# Editing a minibinder against a bacterial HEAT repeat protein

The target was a bacterial HEAT repeat domain-containing protein, and the starting design was a 90-residue minibinder.

Target sequence: MSKKTIVSDGQRAASDPLAGQTADARYKSFNMTVDPWSVIATLDYGDDRTMVSTIERMILDADPSQHPGFEEKLLKCAADEACTEAGYGFICRLLALIASPKSVAALKKNLTSDNENIAFLTRMAIEQVPGEEATAALRAAAGALKGREAEGCAGAVAARTRAQ

Starting design: GRRSLGRRLKEAPAAIQGKLLAVFEAVSRGEFKDLSDLQYAAAEVSRSISDPEERKVFFYLIFGVIDENKEDVLSRSADDLRASLPRIAA

Predicted complex (target, then binder):
């Protein structure tokens, strides 16, 4: 028999068996077979985002008191060595909405990543975090980097000090 | 508390919409040579937004549109890019 039955039983209903259901009901049906948090590490550009969009919806609809828990889960995904660049970008986009200085501490080493896209994505998230920890991390990165991303970090610092 | 982020995203201020559209129109005019140019330009526009909550919304929406269309974003029309906004906010 096929070794490819891991996630596929719901998908063997080739027509969309969830047609006519609310988005919430479709999410719950999906979630019973695949944990969307585990999918982030395998995300690639161009992939169907239906599974990971449930994470977006959970965070966007959540009471803000739930944000620290979601932040912790996102940071665990970001620390996974298997995390793809697309997965990391997805995480950073959400962290830009909900992150605290905890994310700065966890991610600041990536501001100077040799992978320019990782450095950019990390700045995208950290730049949105209020407070001096984020400003200090961006300033340090501006001094350590060269080129466009150094200018990006310096620009973030300038904008933050101008907003005071 | 506060309203959910999803509610605030759907109610995005007109000034953010104008900045989003300006970026999308620049894409349509072919102003960016590669994805990196677009991403850096979008980040610079976000810095022009003084209110931190509006800036977060702008970041989320513009990079969501870019990420969703990443394989061919530079060949998309401004109308196609604008149409992506409701999906991302929903």
């Amino acid at each position: 028999m096929s070794k490819k039955t891991i996630v596929s039983d719901g998908q063997r209903a080739a027509s969309d068996p969830l047609a006519g259901q609310t988005a919430d009901a479709r999410y719950k049906s999906f979630n019973m077979t695949v944990d969307p948090w585990s999918v982030i590490a395998t995300l690639d550009y161009g992939d169907d985002r239906t599974m990971v969009s449930t994470i977006e919806r959970m965070i966007l609809d959540a009471d803000p008191s739930q944000h620290p828990g979601f932040e912790e889960k996102l940071l665990k995904c970001a620390a996974d060595e298997a995390c793809t660049e697309a997965g990391y970008g997805f995480i950073c986009r959400l962290l830009a909405l909900i992150a605290s200085p905890k994310s700065v501490a966890a991610l600041k080493k990536n501001l100077t990543s040799d992978n320019e896209n990782i450095a950019f994505l990390t700045r995208m998230a950290i730049e949105q975090v209020p407070g001096e920890e984020a400003t200090a991390a961006l300033r340090a990165a501006a001094g350590a980097l060269k080129g466009r991303e150094a200018e990006g970090c310096a620009g973030a610092v300038a904008a933050r000090t101008r907003a005071q | 508390g506060r309203r959910s982020l999803g509610r605030r995203l759907k109610e995005a201020p007109a000034a953010i919409q104008g900045k989003l559209l300006a970026v999308f129109e620049a894409v349509s005019r072919g102003e960016f040579k590669d994805l990196s140019d677009l991403q850096y330009a979008a980040a610079e526009v976000s810095r022009s937004i003084s209110d931190p909550e509006e800036r977060k919304v702008f970041f989320y929406l513009i990079f969501g549109v870019i990420d969703e269309n990443k394989e061919d974003v530079l060949s998309r029309s401004a109308d196609d890019l604008r149409a992506s906004l409701p999906r991302i906010a929903a």

The design met the target with three helices. At the start of helix 1, binder L5 and G6 formed backbone hydrogen bonds with target L60. Helix 2 laid Q39, Y40 and A43 against target F120, while its D37 and R47 formed salt bridges with target R148 and E127. Helix 3 placed F59 and F63 on target M124, and Y60 among target L60, R93, L94 and L97.

All structures and effects on binding described here were computed, not measured. Each step edited the best design so far, called the current lead, and was compared with it.

## Step 1: Y40L + R47S

The predicted verdict on Y40L + R47S was detrimental. In helix 2, Y40 had rested on target F120 and R148 and hydrogen-bonded to E149; leucine kept only the R148 contact. Serine was too short to replace R47's salt bridge with target E127 or its hydrogen bond to the G152 backbone. Either loss could have mattered, and the starting design remained the current lead.

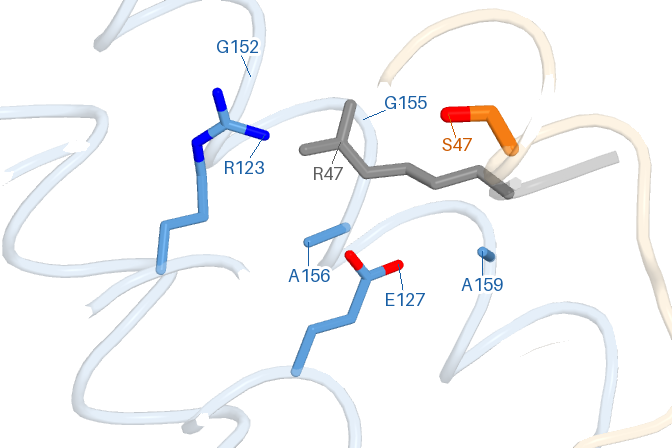
R47S near target R123, E127 and G152, with the old side chain gray, the new one orange and target residues blue. Only one of the repeated predictions is pictured each time, with dashes for its possible hydrogen bonds; only those that persist from model to model count as bonds in the text.

## Step 2: Y40Q + R47F

Introducing Y40Q + R47F gave much looser predicted binding. Glutamine found no stable partner, and phenylalanine, unable to form a salt bridge, only grazed target G155 and A156. Binder K70 gained a salt bridge with target E85, but that apparently could not offset the helix 2 losses. The pair was dropped.

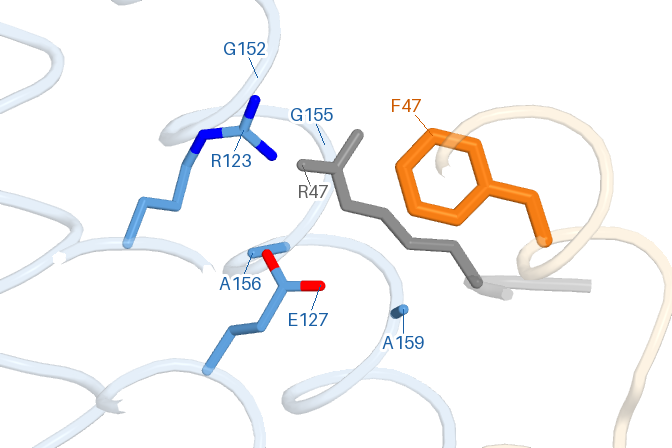
R47F with target E127, G152, G155 and A156.

## Step 3: Q17E + D67E

When the binder took on Q17E + D67E, its modelled engagement was preserved. Position 17 in helix 1 had no lasting target contact either way. In helix 3, the longer E67 kept the salt bridge with target R49 and added another with R93, while binder K70 lost its hydrogen bond to target Y45. The current lead stayed.

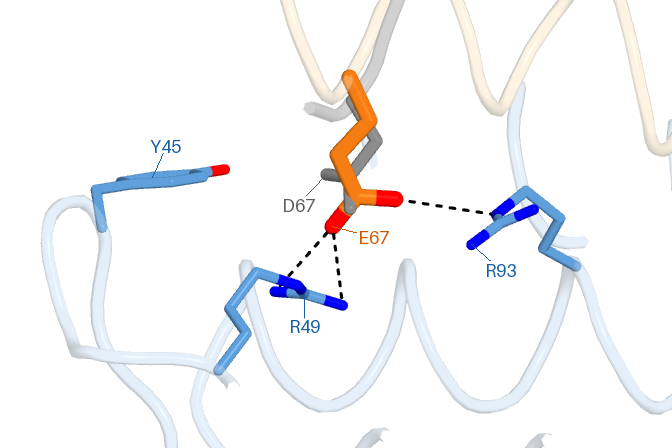
D67E with target Y45, R49 and R93.

## Step 4: Y60M + E71S

The Y60M + E71S variant's affinity was estimated to be far below the current lead's. Y60 had combined hydrophobic packing with hydrogen bonds to target E56 and R93, whereas methionine touched only L97. The binder shifted, and its L5 lost the backbone bond to target L60. Loop residue E71 had merely brushed the target, so the missing tyrosine seemed the likelier cause. Neither edit was kept.

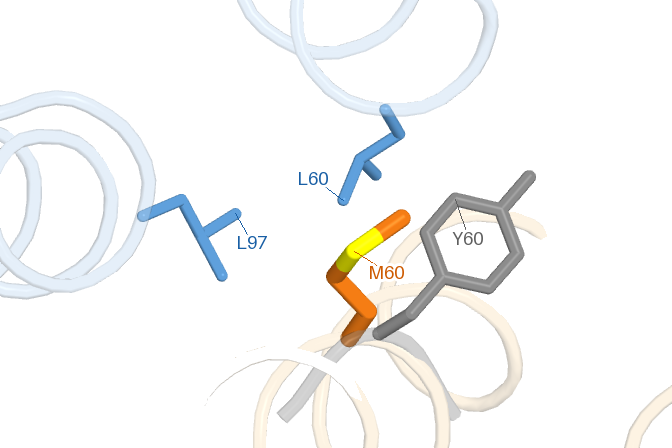
Y60M with target L60 and L97, the old binder laid onto the new pose.

## Step 5: G6M + F63Q

With G6M + F63Q, the predicted interaction was reinforced. M6 kept the backbone bond to target L60 and added packing against R57 and L60. In helix 3, position 63 traded target F120 and M124 for R93 and L121, a partly polar setting that may suit glutamine. Binder S36 and Q39 also gained hydrogen bonds to target R148 and N117. The edits' contributions could not be separated, and both entered the current lead.

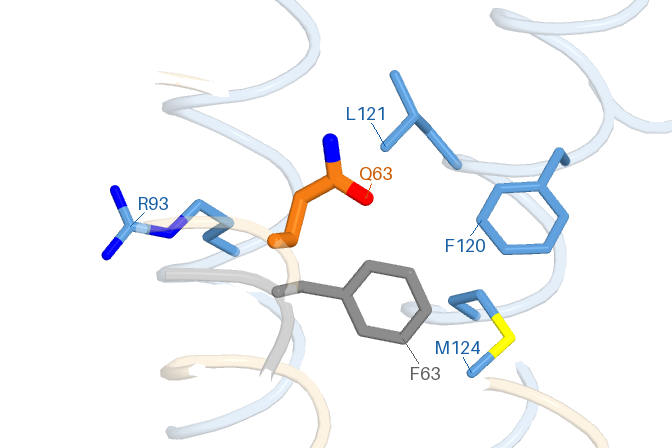
F63Q with target R93, F120, L121 and M124.

## Step 6: L5I + F59E

Making L5I + F59E sent predicted binding sharply down, leaving no reliable bound arrangement. L5 had nestled against target L60, H67 and L97, and F59 against A96 and M124. Isoleucine is a modest change, but glutamate put a charge on a nonpolar patch near target E127, making it the stronger suspect. The pair was discarded.

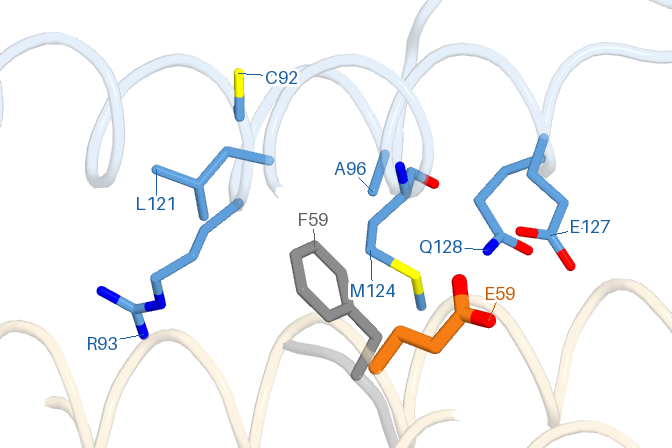
F59E with target A96, M124 and E127, the variant laid onto the earlier design's pose.

## Step 7: D37N + R47E

The computed verdict on D37N + R47E was strongly detrimental. Asparagine reduced the salt bridge with target R148 to a hydrogen bond. E47 held none of arginine's contacts, plausibly because target E127 repelled it. Helix 2 thus lost its charge pairing at both ends, and the current lead was unchanged.

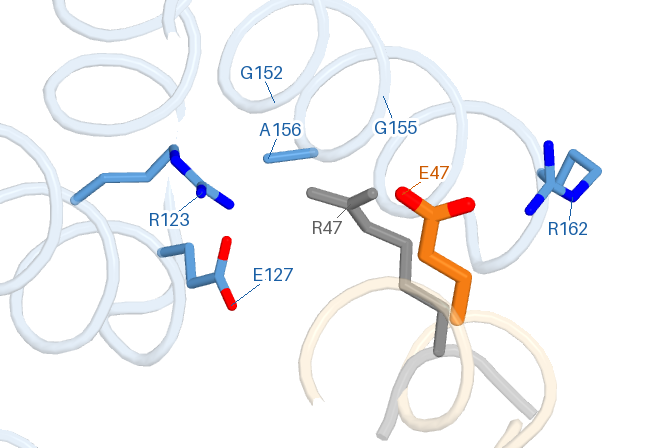
R47E with target R123, E127 and G152.

## Step 8: L5I + L9M

Introducing L5I + L9M left predicted binding steady. I5 reproduced leucine's backbone bond and its packing on target L60, H67 and L97, while M9 still touched L60. This hydrophobic patch seemed tolerant of shape, which further implicated F59E in step 6. With no advantage, neither edit was adopted.

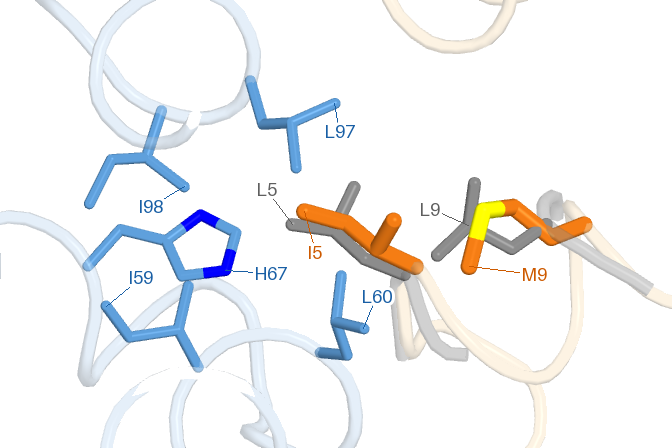
L5I + L9M with target L60, H67 and L97.

## Step 9: S4L + Y60L

Once the binder took on S4L + Y60L, its predicted engagement was severely impaired, and no convincing complex emerged. Loop residue S4 had lain against target D61, an awkward neighbour for leucine. At position 60, leucine lacked both the broad ring and the hydroxyl that had bonded to target E56. The result echoed step 4, and the pair was rejected.

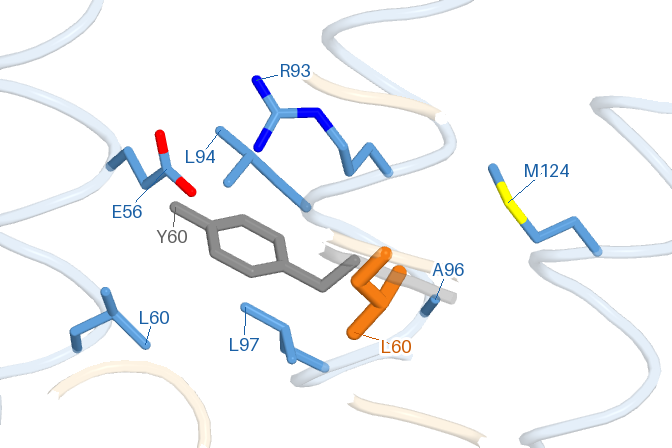
Y60L with target E56, L60, R93 and L97.

## Step 10: K56I + A89D

Affinity for K56I + A89D was estimated to be much lower than the current lead's. In helix 3, the long K56 had touched target L97 and Q128; isoleucine reached only Q128. D89, in the binder's tail, grazed target R26, while binder S4, Q39 and A90 lost contacts. These scattered changes did not clearly explain so large a drop. Both edits were set aside.

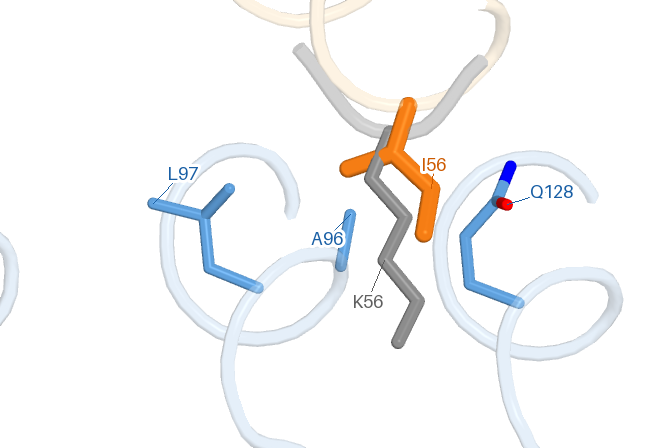
K56I with target A96, L97 and Q128.

## Step 11: R2P + L35V

R2P + L35V strengthened the modelled interaction. Neither position 2, in the opening loop, nor position 35, in helix 2, held a steady target contact before or after, so contacts did not explain the gain. Proline may have stiffened the loop, but that is conjecture. The variant became the current lead.

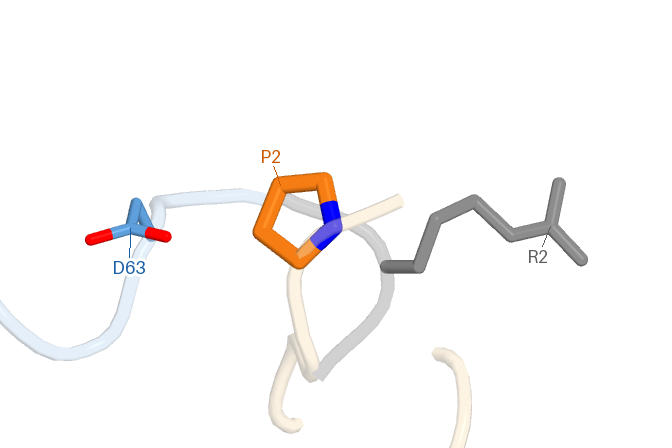
R2P with target D63.

## Step 12: Y40R + F59E

With Y40R + F59E, predicted binding fell steeply and the binder had no dependable placement. Y40 had packed against target E116, F120, R148 and E149; arginine would bring a positive charge close to R148. Because F59E had already accompanied a similar collapse, Y40R's share was uncertain. The current lead stood.

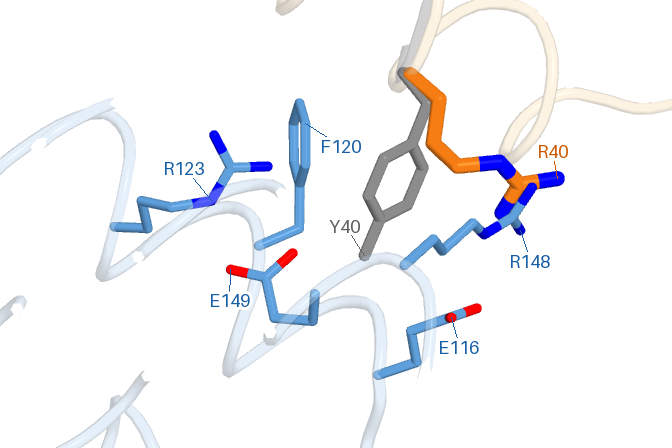
Y40R with target E116, F120, R148 and E149, the variant laid onto the earlier design's pose.

## Step 13: M6G + F59D

The prediction for M6G + F59D was unfavorable. Glycine kept the backbone bond to target L60 but gave up methionine's packing on R57, L60 and D61. D59 hydrogen-bonded to target Q128, yet abandoned A96 and M124 and sat near the like-charged E127. An acid again looked ill-suited here, though the glycine may have contributed. Neither edit was retained.

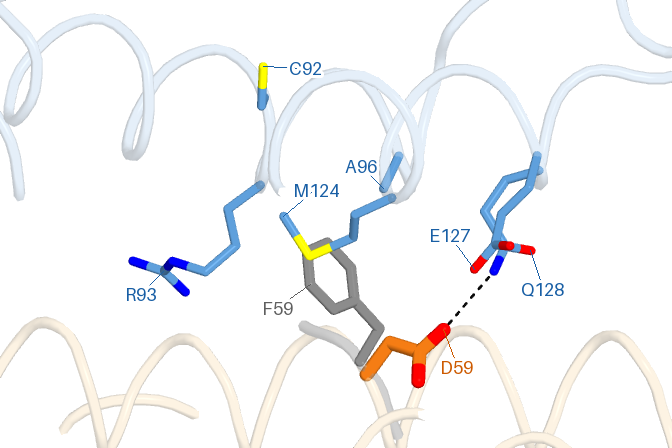
F59D with target A96, M124, E127 and Q128.

## Step 14: S4H + L5Y

Introducing S4H + L5Y left expected binding about level. H4 touched target P64 instead of D61. Y5 kept leucine's contacts and added a hydrogen bond to the target L97 backbone, while binder M6 and K70 lost contacts. Position 5 apparently had room for a ring, but the current lead stayed.

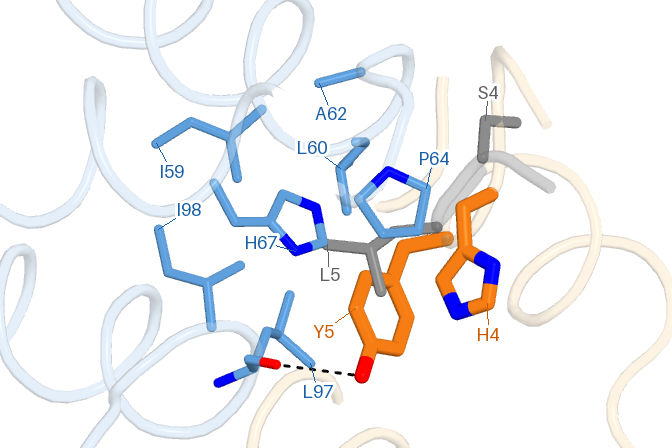
S4H + L5Y with target L60, P64, H67 and L97.

## Step 15: Y60H + K70L

When the binder took on Y60H + K70L, its modelled engagement was greatly weakened, with no trustworthy pose. Histidine is shorter and more polar than tyrosine, and probably could not span target E56, R93 and L97. In the loop after helix 3, leucine could not supply K70's hydrogen bond to target Y45. The pair was dropped.

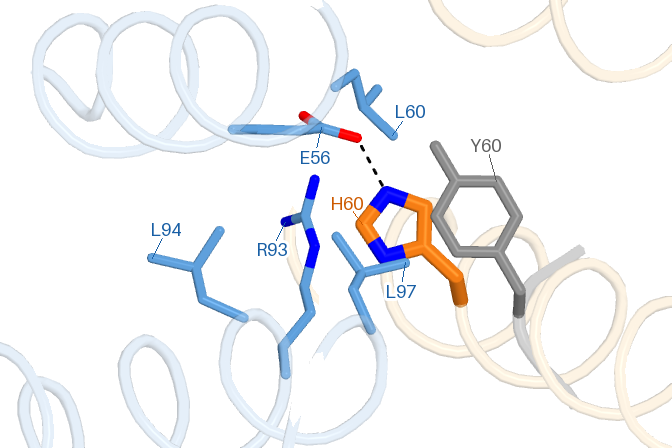
Y60H with target E56, L60, R93 and L97.

## Step 16: M6S + S46H

The M6S + S46H variant's estimated affinity was higher than the current lead's. Serine gave up methionine's packing but kept the backbone bond and added hydrogen bonds to target D61 and the L60 backbone. In helix 2, S46 had only skimmed target M124; the larger histidine settled against it and hydrogen-bonded to Q128. Either edit could have helped, and both joined the current lead.

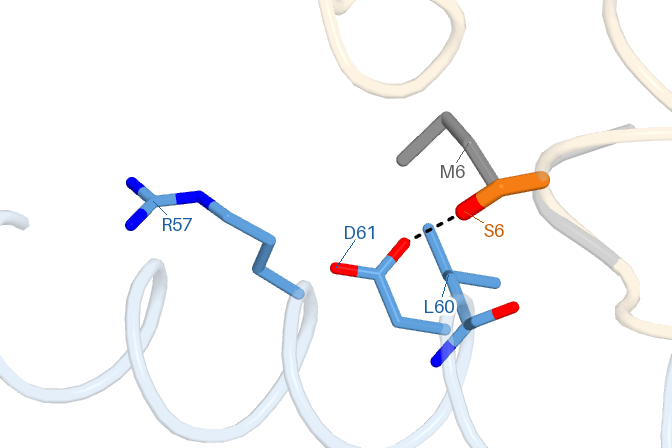
M6S with target R57, L60 and D61.

## Step 17: F59A + Y60F

F59A + Y60F heavily undermined the predicted interaction. Alanine lost the packing on target A96 and M124. F60 kept tyrosine's packing but, without a hydroxyl, lost the hydrogen bond to target E56. The missing ring at 59, the missing hydroxyl at 60, or both could have been responsible. Neither edit was carried forward.

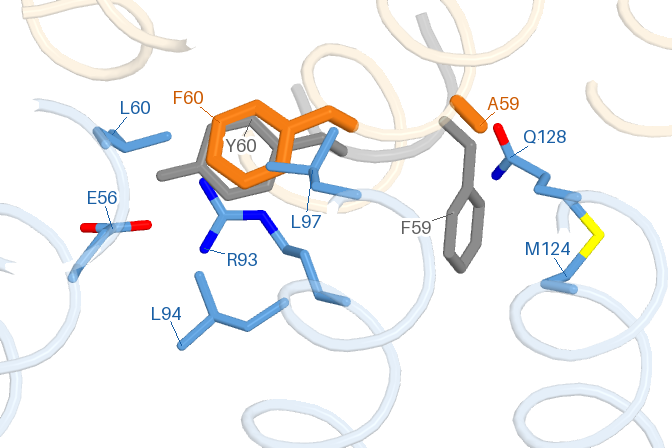
F59A + Y60F with target E56, R93, L97 and M124.

## Step 18: S4T + D67E

After S4T + D67E, predicted binding stayed put. Threonine lay against target D61 as serine had, and binder position 67 exchanged a contact with target Y45 for one with G89. Both conservative changes seemed tolerated, and the current lead was retained.

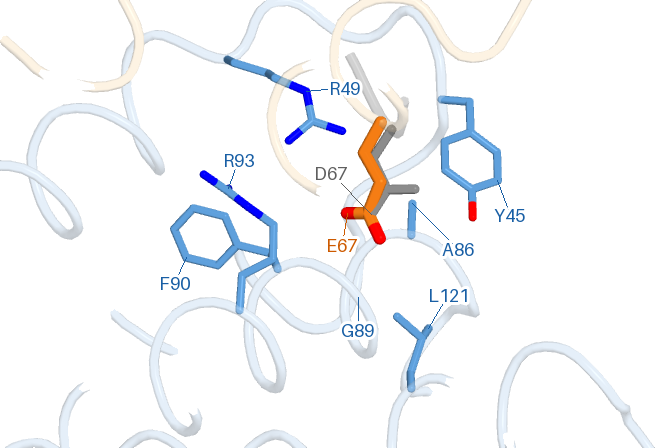
D67E with target Y45, R49 and G89.

## The final design

The best design came from step 16 and carried R2P, G6S (by way of methionine), L35V, S46H and F63Q. It was predicted to bind far better than the start, with a confidently modelled interface.

Final design: GPRSLSRRLKEAPAAIQGKLLAVFEAVSRGEFKDVSDLQYAAAEVHRSISDPEERKVFFYLIQGVIDENKEDVLSRSADDLRASLPRIAA

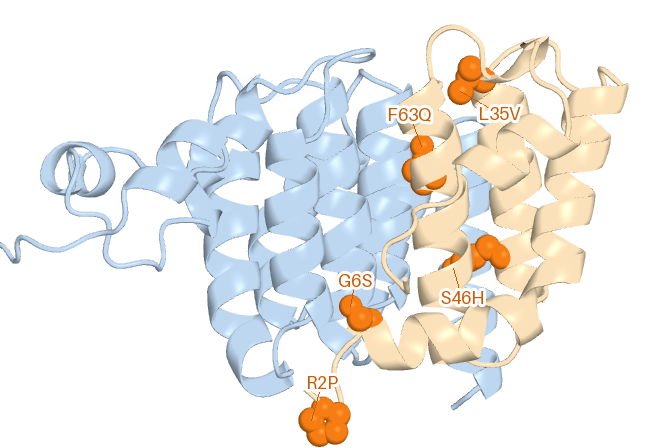
The final complex, with the target pale blue, the binder pale orange and side chains that differ from the start as orange spheres.

## What this target wants from a binder

Edits came in pairs, so preferences at individual positions are inferences. In helix 3, the predictions favored F59 on target A96 and M124, and Y60 with its ring on target L60, R93 and L97 and its hydroxyl at E56. Every variant replacing either fared worse, which argues against acids or alanine at 59 and even close substitutes at 60. The best design also kept K56 and used Q63 beside target R93 and L121.

In helix 2, the predictions favored Y40 between target F120 and R148, flanked by complementary charges: D37 for target R148 and R47 for target E127. Removing or reversing those charges is best avoided. H46 offered both packing on target M124 and a hydrogen bond to Q128.

At the start of helix 1, they favored backbone hydrogen bonds to target L60, a sizeable hydrophobic residue at 5 (leucine, isoleucine or tyrosine), and serine at 6 within reach of target D61. Binder positions 4, 9, 17 and 67 accepted some changes without predicted gain.